Client: I have a 74-residue minibinder meant for a DUF5618 domain-containing protein from Dyadobacter.

The target is: MMEAITEARRHIDNAKGFLKNNARKQDGLFQDSKYVKIAGHTAYTGILLALNELLGDKKKKTRKSAEWYQKELSSLDKKVTANFATAYEVLHLAMGYDGTKSVKIANVGLEEAEKIIDWVETRLTKKEMKNP

The starting design is: NVNKLSDEELKDKVLEILELDNAKEALIELALSQGVSQHDANGYWLMFQAFMLEEVDEEKEHKHMAELVKEFAQ

Backbone model:
């Protein structure tokens, strides 16, 4: 539990590092898109690590689609479901596959990722309090 | 360039690495062998884990991974 959240946050920090130190921001635009791509995929990994800990996916070889995550989240919290939809579109697609040059778009994705991870941590903490 | 793998060869290597118990070390070694810096190779491993967790089209995934290795080797 704490290990998964720590690792998830480490992924977000590393993604921010790639954007800050390597993607060469200039006038609101990234100049080196390959670091945007790696940052997007890295941040998205962090979200999945956190969500897998909450949603009971303990089997290491069980892979789930983005639709599966959205369906599971929709039964728990509408706001986090919207956060995940935005994070998927920005981190995985716009950044990871497309290498967006927009610093504003990248920041939106990273902010949504942090909201998701914070929400997961809060729910895991409440869950543990009920199981003494 | 004798030690540079083709796109198809890189895709095949990525496929092999996904099945290894030591996938982290194998992926980093592959990236280093292709001219990727240690810093970028570590980052490449971090993002690779998303492809191990999410259900996607494996062919497109492996091709994308191979293309990224070549971008970082430049």
């Amino acid at each position: 539990m704490m290990e998964a959240i720590t690792e998830a946050r480490r992924h977000i920090d590393n993604a921010k590092g790639f954007l800050k130190n390597n993607a060469r921001k200039q006038d609101g635009l990234f100049q080196d898109s390959k670091y945007v791509k790696i940052a997007g995929h890295t941040a998205y990994t962090g979200i999945l690590l956190a969500l897998n800990e909450l949603l009971g996916d303990k089997k290491k070889k069980t892979r789930k689609s983005a639709e599966w995550y959205q369906k599971e989240l929709s039964s728990l919290d509408k706001k986090v479901t919207a956060n995940f939809a935005t994070a998927y579109e920005v981190l995985h697609l716009a950044m990871g596959y497309d290498g967006t040059k927009s610093v504003k778009i990248a920041n939106v994705g990273l902010e949504e990722a942090e909201k998701i991870i914070d929400w997961v941590e809060t729910r895991l903490t409440k869950k543990e309090m009920k199981n003494p | 360039n004798v030690n540079k793998l083709s796109d198809e060869e890189l895709k095949d290597k990525v496929l092999e690495i996904l099945e290894l118990d030591n996938a982290k070390e194998a992926l980093i070694e592959l990236a280093l062998s292709q001219g990727v810096s240690q810093h970028d190779a570590n980052g490449y491993w971090l993002m690779f884990q998303a492809f191990m967790l999410e259900e996607v089209d494996e062919e497109k995934e492996h091709k994308h991974m191979a293309e990224l290795v070549k971008e970082f080797a430049q």

How does it sit on the target?

Consultant: It has no reliably predicted placement. Every structure and binding outcome here comes from computation, and none from measurement. Each variant is compared with the template, meaning the best design so far.

Client: Does F72P, in the binder's fourth helix, improve binding?

Consultant: No, it makes predicted binding worse. Neither version docks convincingly, so contacts cannot explain it. Proline lacks the backbone NH that helices use for hydrogen bonding, so it may fray this one.

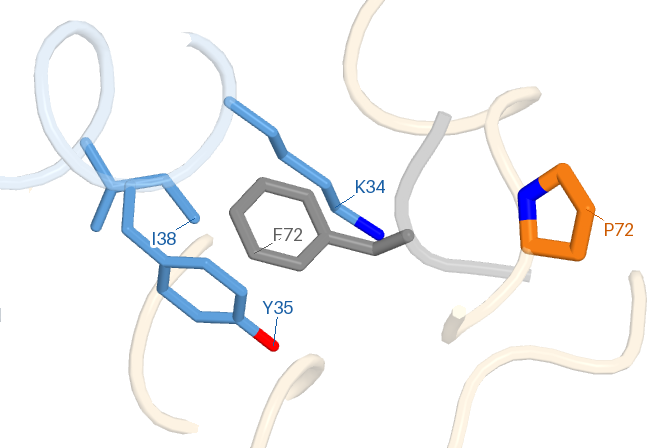
F72P, with the old side chain in gray, the new one in orange, and target residues K34, Y35 and I38 in blue. Here and below, any dashes link polar atoms that lie close in one sampled model; the text follows the consensus of the predictions, so the two can differ.

Client: Does the F51Y variant still hold onto the target as well as before?

Consultant: No, it is predicted to hold on less well. The substitution adds a hydroxyl to an aromatic ring in helix 3, but with neither design securely placed, the cause is unclear.

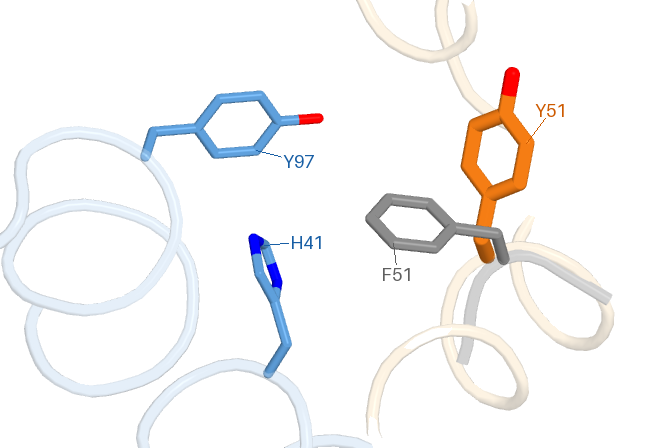
F51Y with target residues H41 and Y97.

Client: Is M47Q an improvement or a regression?

Consultant: A predicted regression. Again there is no dependable interface to inspect. Trading methionine for a polar amide may remove useful hydrophobic surface from helix 3.

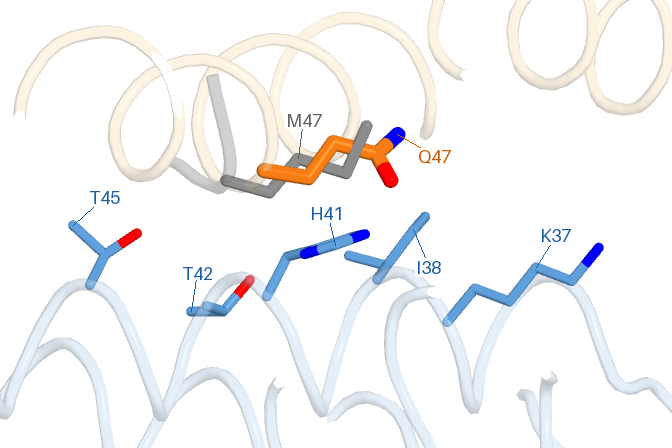
M47Q with target residues including I38, H41 and T42.

Client: Would M52E bind more weakly than the template, or more strongly?

Consultant: Probably neither; the predictions are roughly equal. Adding a negative charge here in helix 3 leaves the placement unresolved, and the starting design remains the template.

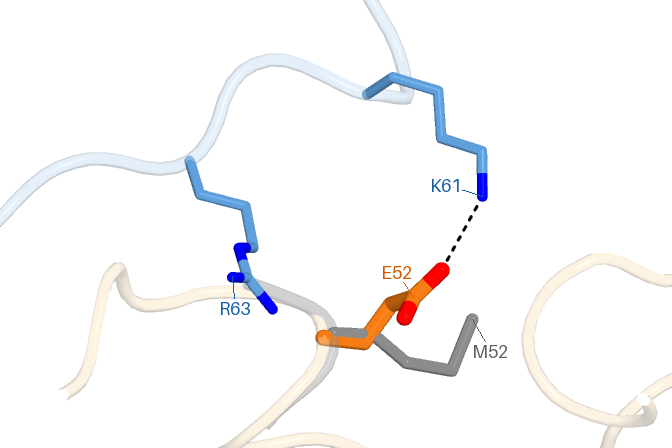
M52E with target residues K61 and R63.

Client: Does A73T improve binding?

Consultant: Yes, in the prediction, and it becomes the template. The binder now has a definite placement, yet T73, at the end of helix 4, makes no consistent contact with the target. The benefit may be indirect.

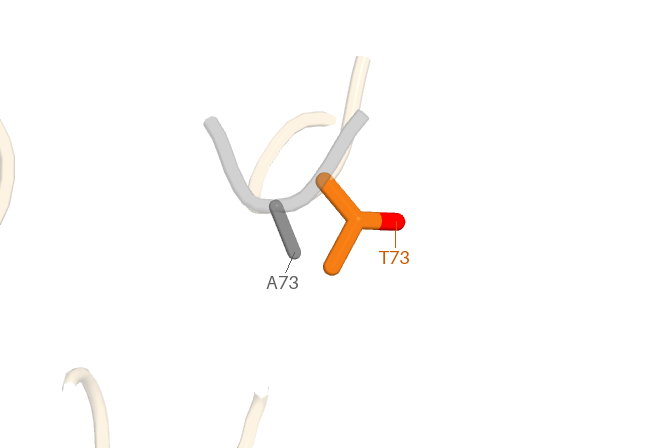
A73T, with no target residue near enough to show.

Client: With A50T added, does the binder hold on as well?

Consultant: Yes, and it is predicted to hold far better, so the template now carries A50T/A73T. In helix 3, A50 makes a backbone hydrogen bond to target T45. Threonine keeps that bond and also rests against target H41. Its larger, branched side chain probably fills space that alanine leaves empty.

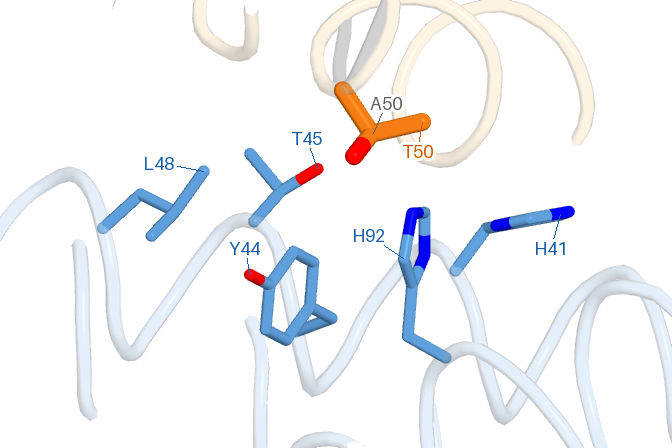
A50T with target residues including H41, Y44 and T45.

Client: Is L18K an improvement or a regression over that template?

Consultant: A large predicted regression. L18, in helix 1, has no lasting target contact, whereas lysine brings a positive charge near target R63, suggesting repulsion. The binder also loses the D40 salt bridge to target K34, its own Y44's packing against target I38, and the E54 backbone bond to R63. New packing by binder T50 and F72 evidently does not compensate.

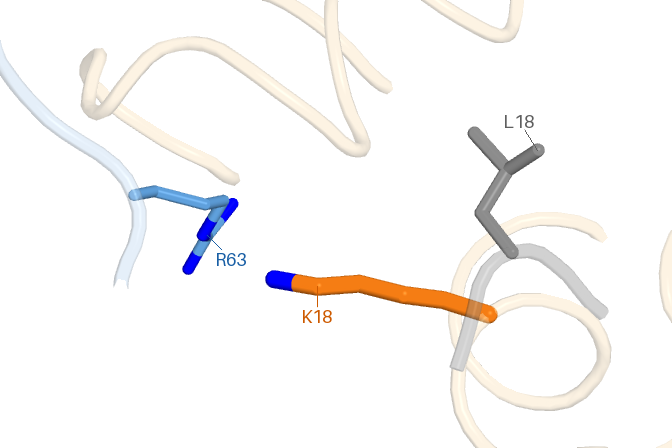
L18K with target residue R63.

Client: Would L53K bind more weakly or more strongly?

Consultant: Much more weakly, by prediction. L53, at the end of helix 3, nestles against target L48 and L49. Lysine keeps the backbone bond to target K64 and still touches L49, but exchanges L48 for T45, while binder E54 loses its hydrogen bond to target Y44 and its contact with S65. A charged group probably suits this leucine patch poorly.

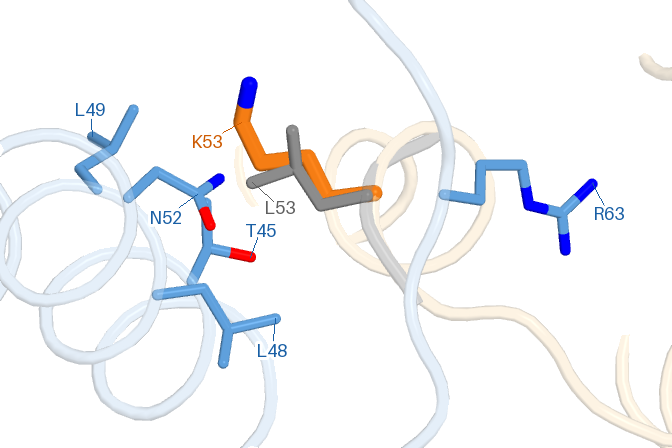
L53K with target residues including T45, L48 and L49.

Client: Does L68R improve binding?

Consultant: No, it makes computed binding far worse. L68, in helix 4, lies against target K37. Arginine instead hydrogen-bonds to target H41 and touches Y97, and binder H64 gains a bond to Y97. Meanwhile binder E54 loses its contacts with target Y44 and S65. New hydrogen bonds may not repay the disturbance to existing packing.

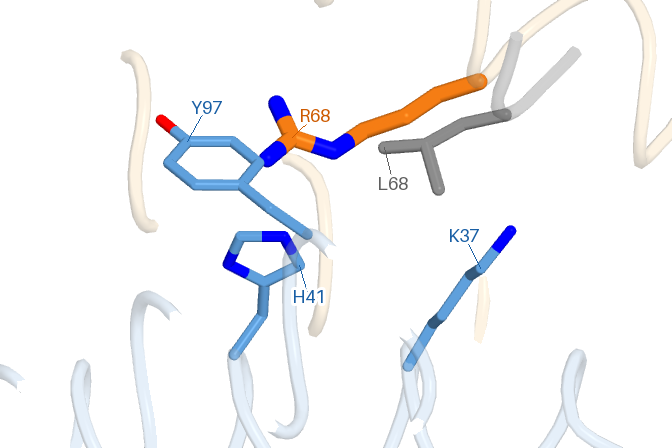
L68R with target residues K37, H41 and Y97.

Client: Does the T50V variant still hold on as well?

Consultant: Yes, and even better in the prediction, making A50V/A73T the template. Valine resembles threonine in shape, with a methyl replacing the hydroxyl. It keeps the contact with target H41 and the backbone bond to T45, and adds packing against Y44, although binder Q49 loses its hydrogen bond to target H11. I infer that this site favors a branched side chain over alanine, preferably a nonpolar one.

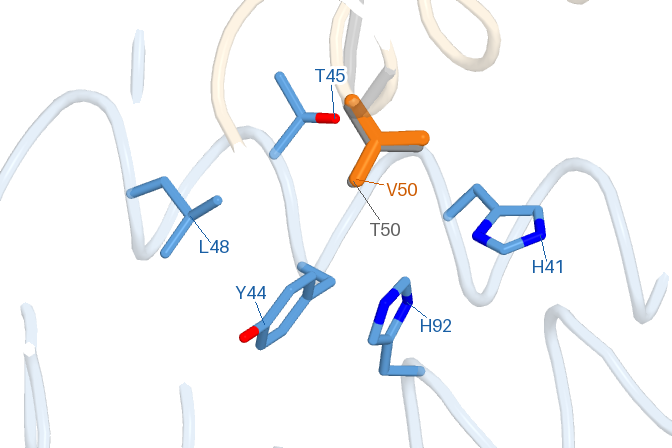
T50V with target residues including H41, Y44 and T45.

Client: In terms of binding, is E67H an improvement or a regression?

Consultant: A large regression, as modelled. Neither side chain at this helix 4 position steadily touches the target. Nearby, binder H64 loses its hydrogen bond to the backbone of target G96, while binder H39 gains packing against target N22. The glutamate may help position helix 4, but direct contacts do not explain the drop.

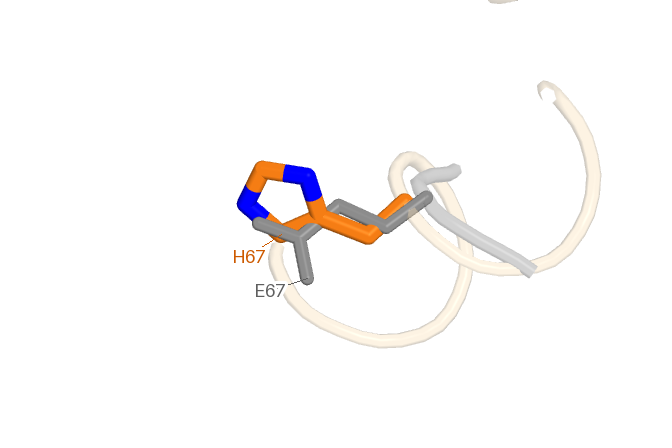
E67H, with no target residue close enough to appear.

Client: Would L18K bind more weakly or more strongly now that the template has V50?

Consultant: More weakly, the prediction says. Lysine again replaces a leucine with no stable target contact and approaches target R63. Binder E54 loses its backbone bond to R63 and its contacts with target Y44. Finding the same charge pairing on both templates makes repulsion more plausible.

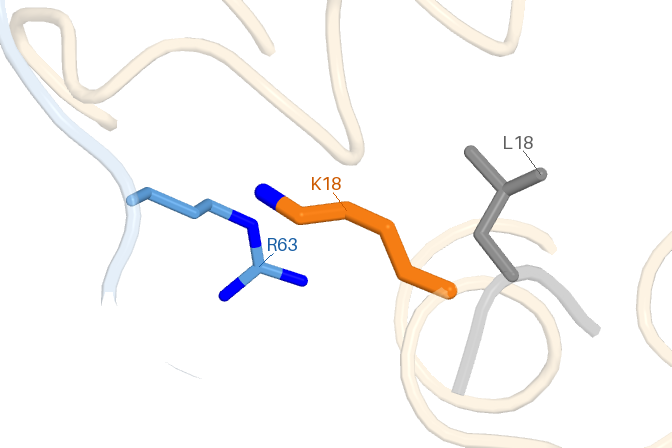
L18K with target residue R63.

Client: Does E55F improve binding?

Consultant: No, predicted binding is far worse. E55, in the loop after helix 3, lies along target R63 and K64 and bonds to K64 backbone to backbone. With phenylalanine, the binder can no longer be placed reliably. An acidic side chain plausibly suits this basic loop better than a bulky ring does.

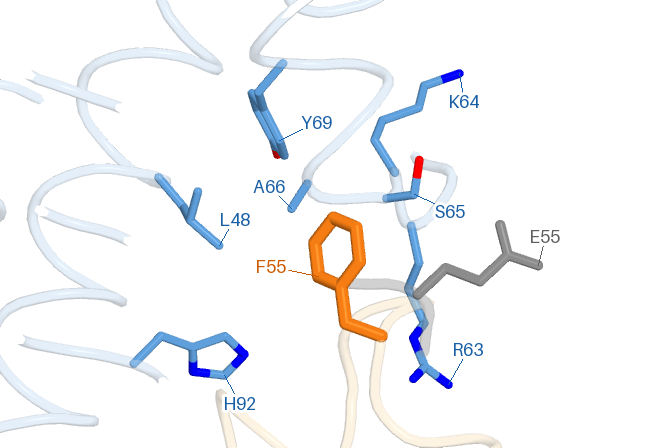
E55F laid onto the template's pose, with target residues including R63, K64 and S65.

Client: Does the H39E variant keep as good a hold?

Consultant: No, it is expected to hold on less well. H39, in helix 3, sits against target F18 and hydrogen-bonds to N22, whereas glutamate only grazes them. Binder Q49 regains its bond to target H11, and binder E54 loses its bond to target Y44. The histidine ring probably offers a mix of packing and polarity that glutamate cannot match.

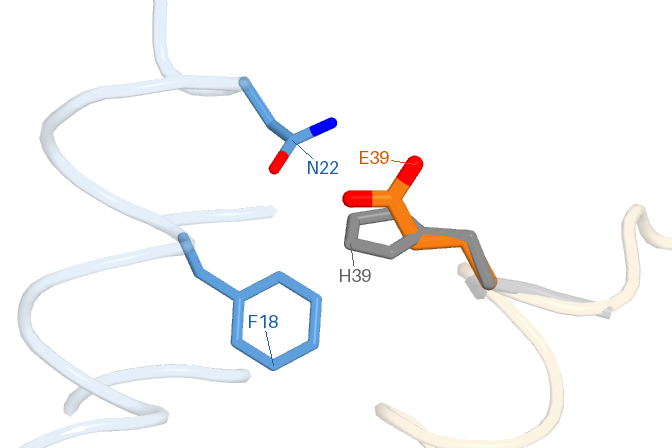
H39E with target residues F18 and N22.

Client: Is F51N an improvement or a regression?

Consultant: A large predicted regression. F51 hydrogen-bonds to target R63 through its backbone, which asparagine could also do, yet the variant has no trustworthy placement. The ring may support the binder's own fold. Since tyrosine also fares worse in the starting design, a fully nonpolar side chain may matter here.

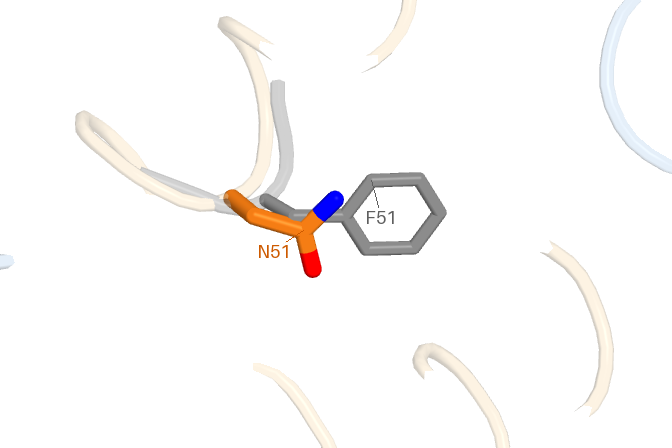
F51N, with no target residue within drawing range.

Client: Would E54D bind more weakly or more strongly?

Consultant: Probably neither; predicted binding is about equal, so the template stays. In this loop position, the shorter aspartate keeps the backbone bond to target R63 and both the bond and packing with H92. It gives up target Y44 and S65, while binder E55 picks up S65. So the Y44 bond looks dispensable, and its loss alone is unlikely to explain the earlier regressions.

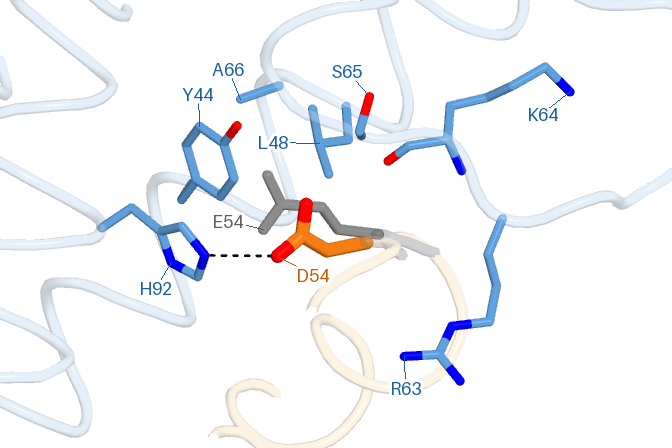
E54D with target residues including Y44, R63, S65 and H92.

Client: Which design comes out best overall?

Consultant: A50V/A73T, which is predicted to bind far better than the start and has a confidently modelled interface.

Its sequence is: NVNKLSDEELKDKVLEILELDNAKEALIELALSQGVSQHDANGYWLMFQVFMLEEVDEEKEHKHMAELVKEFTQ

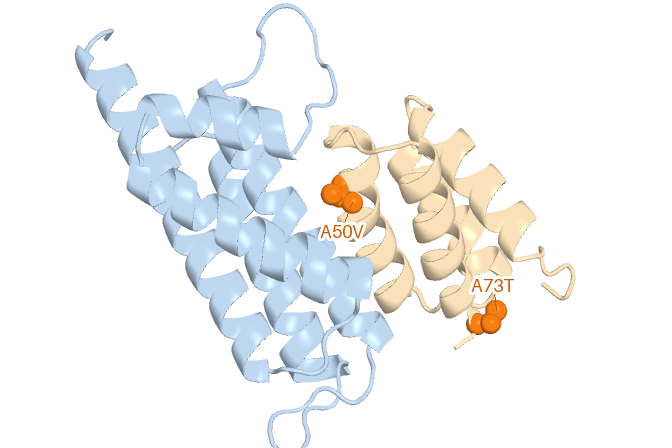
The whole final complex, with the target in pale blue, the binder in pale orange, and the side chains changed by A50V/A73T as orange spheres.

Client: What does this target want from a binder?

Consultant: The predictions favor a largely nonpolar face on helix 3: a small branched side chain at position 50 against target H41 and Y44, leucine at 53 against L48 and L49, and methionine at 47 against I38 and H41. Binder Y44 and L46 extend that surface, though no variant probes them. Earlier in the helix, histidine at 39 suits target F18 and N22, and binder D40 pairs with target K34.

In the loop, they favor acidic residues: glutamate or aspartate at 54 to reach target H92, and glutamate at 55 beside R63 and K64, with backbone bonds to that target loop. Helix 4 contributes leucine at 68 against target K37, along with modelled contacts whose side chains are never varied: H64 bonds to target H41 and G96, and E61 and E71 form salt bridges with target R63 and K37, respectively.

They also favor keeping F51, E67 and T73, whose side chains seem to act indirectly. They disfavor a positive charge near target R63, charged replacements for binder H39, L53 or L68, a bulky ring at 55, and proline at 72.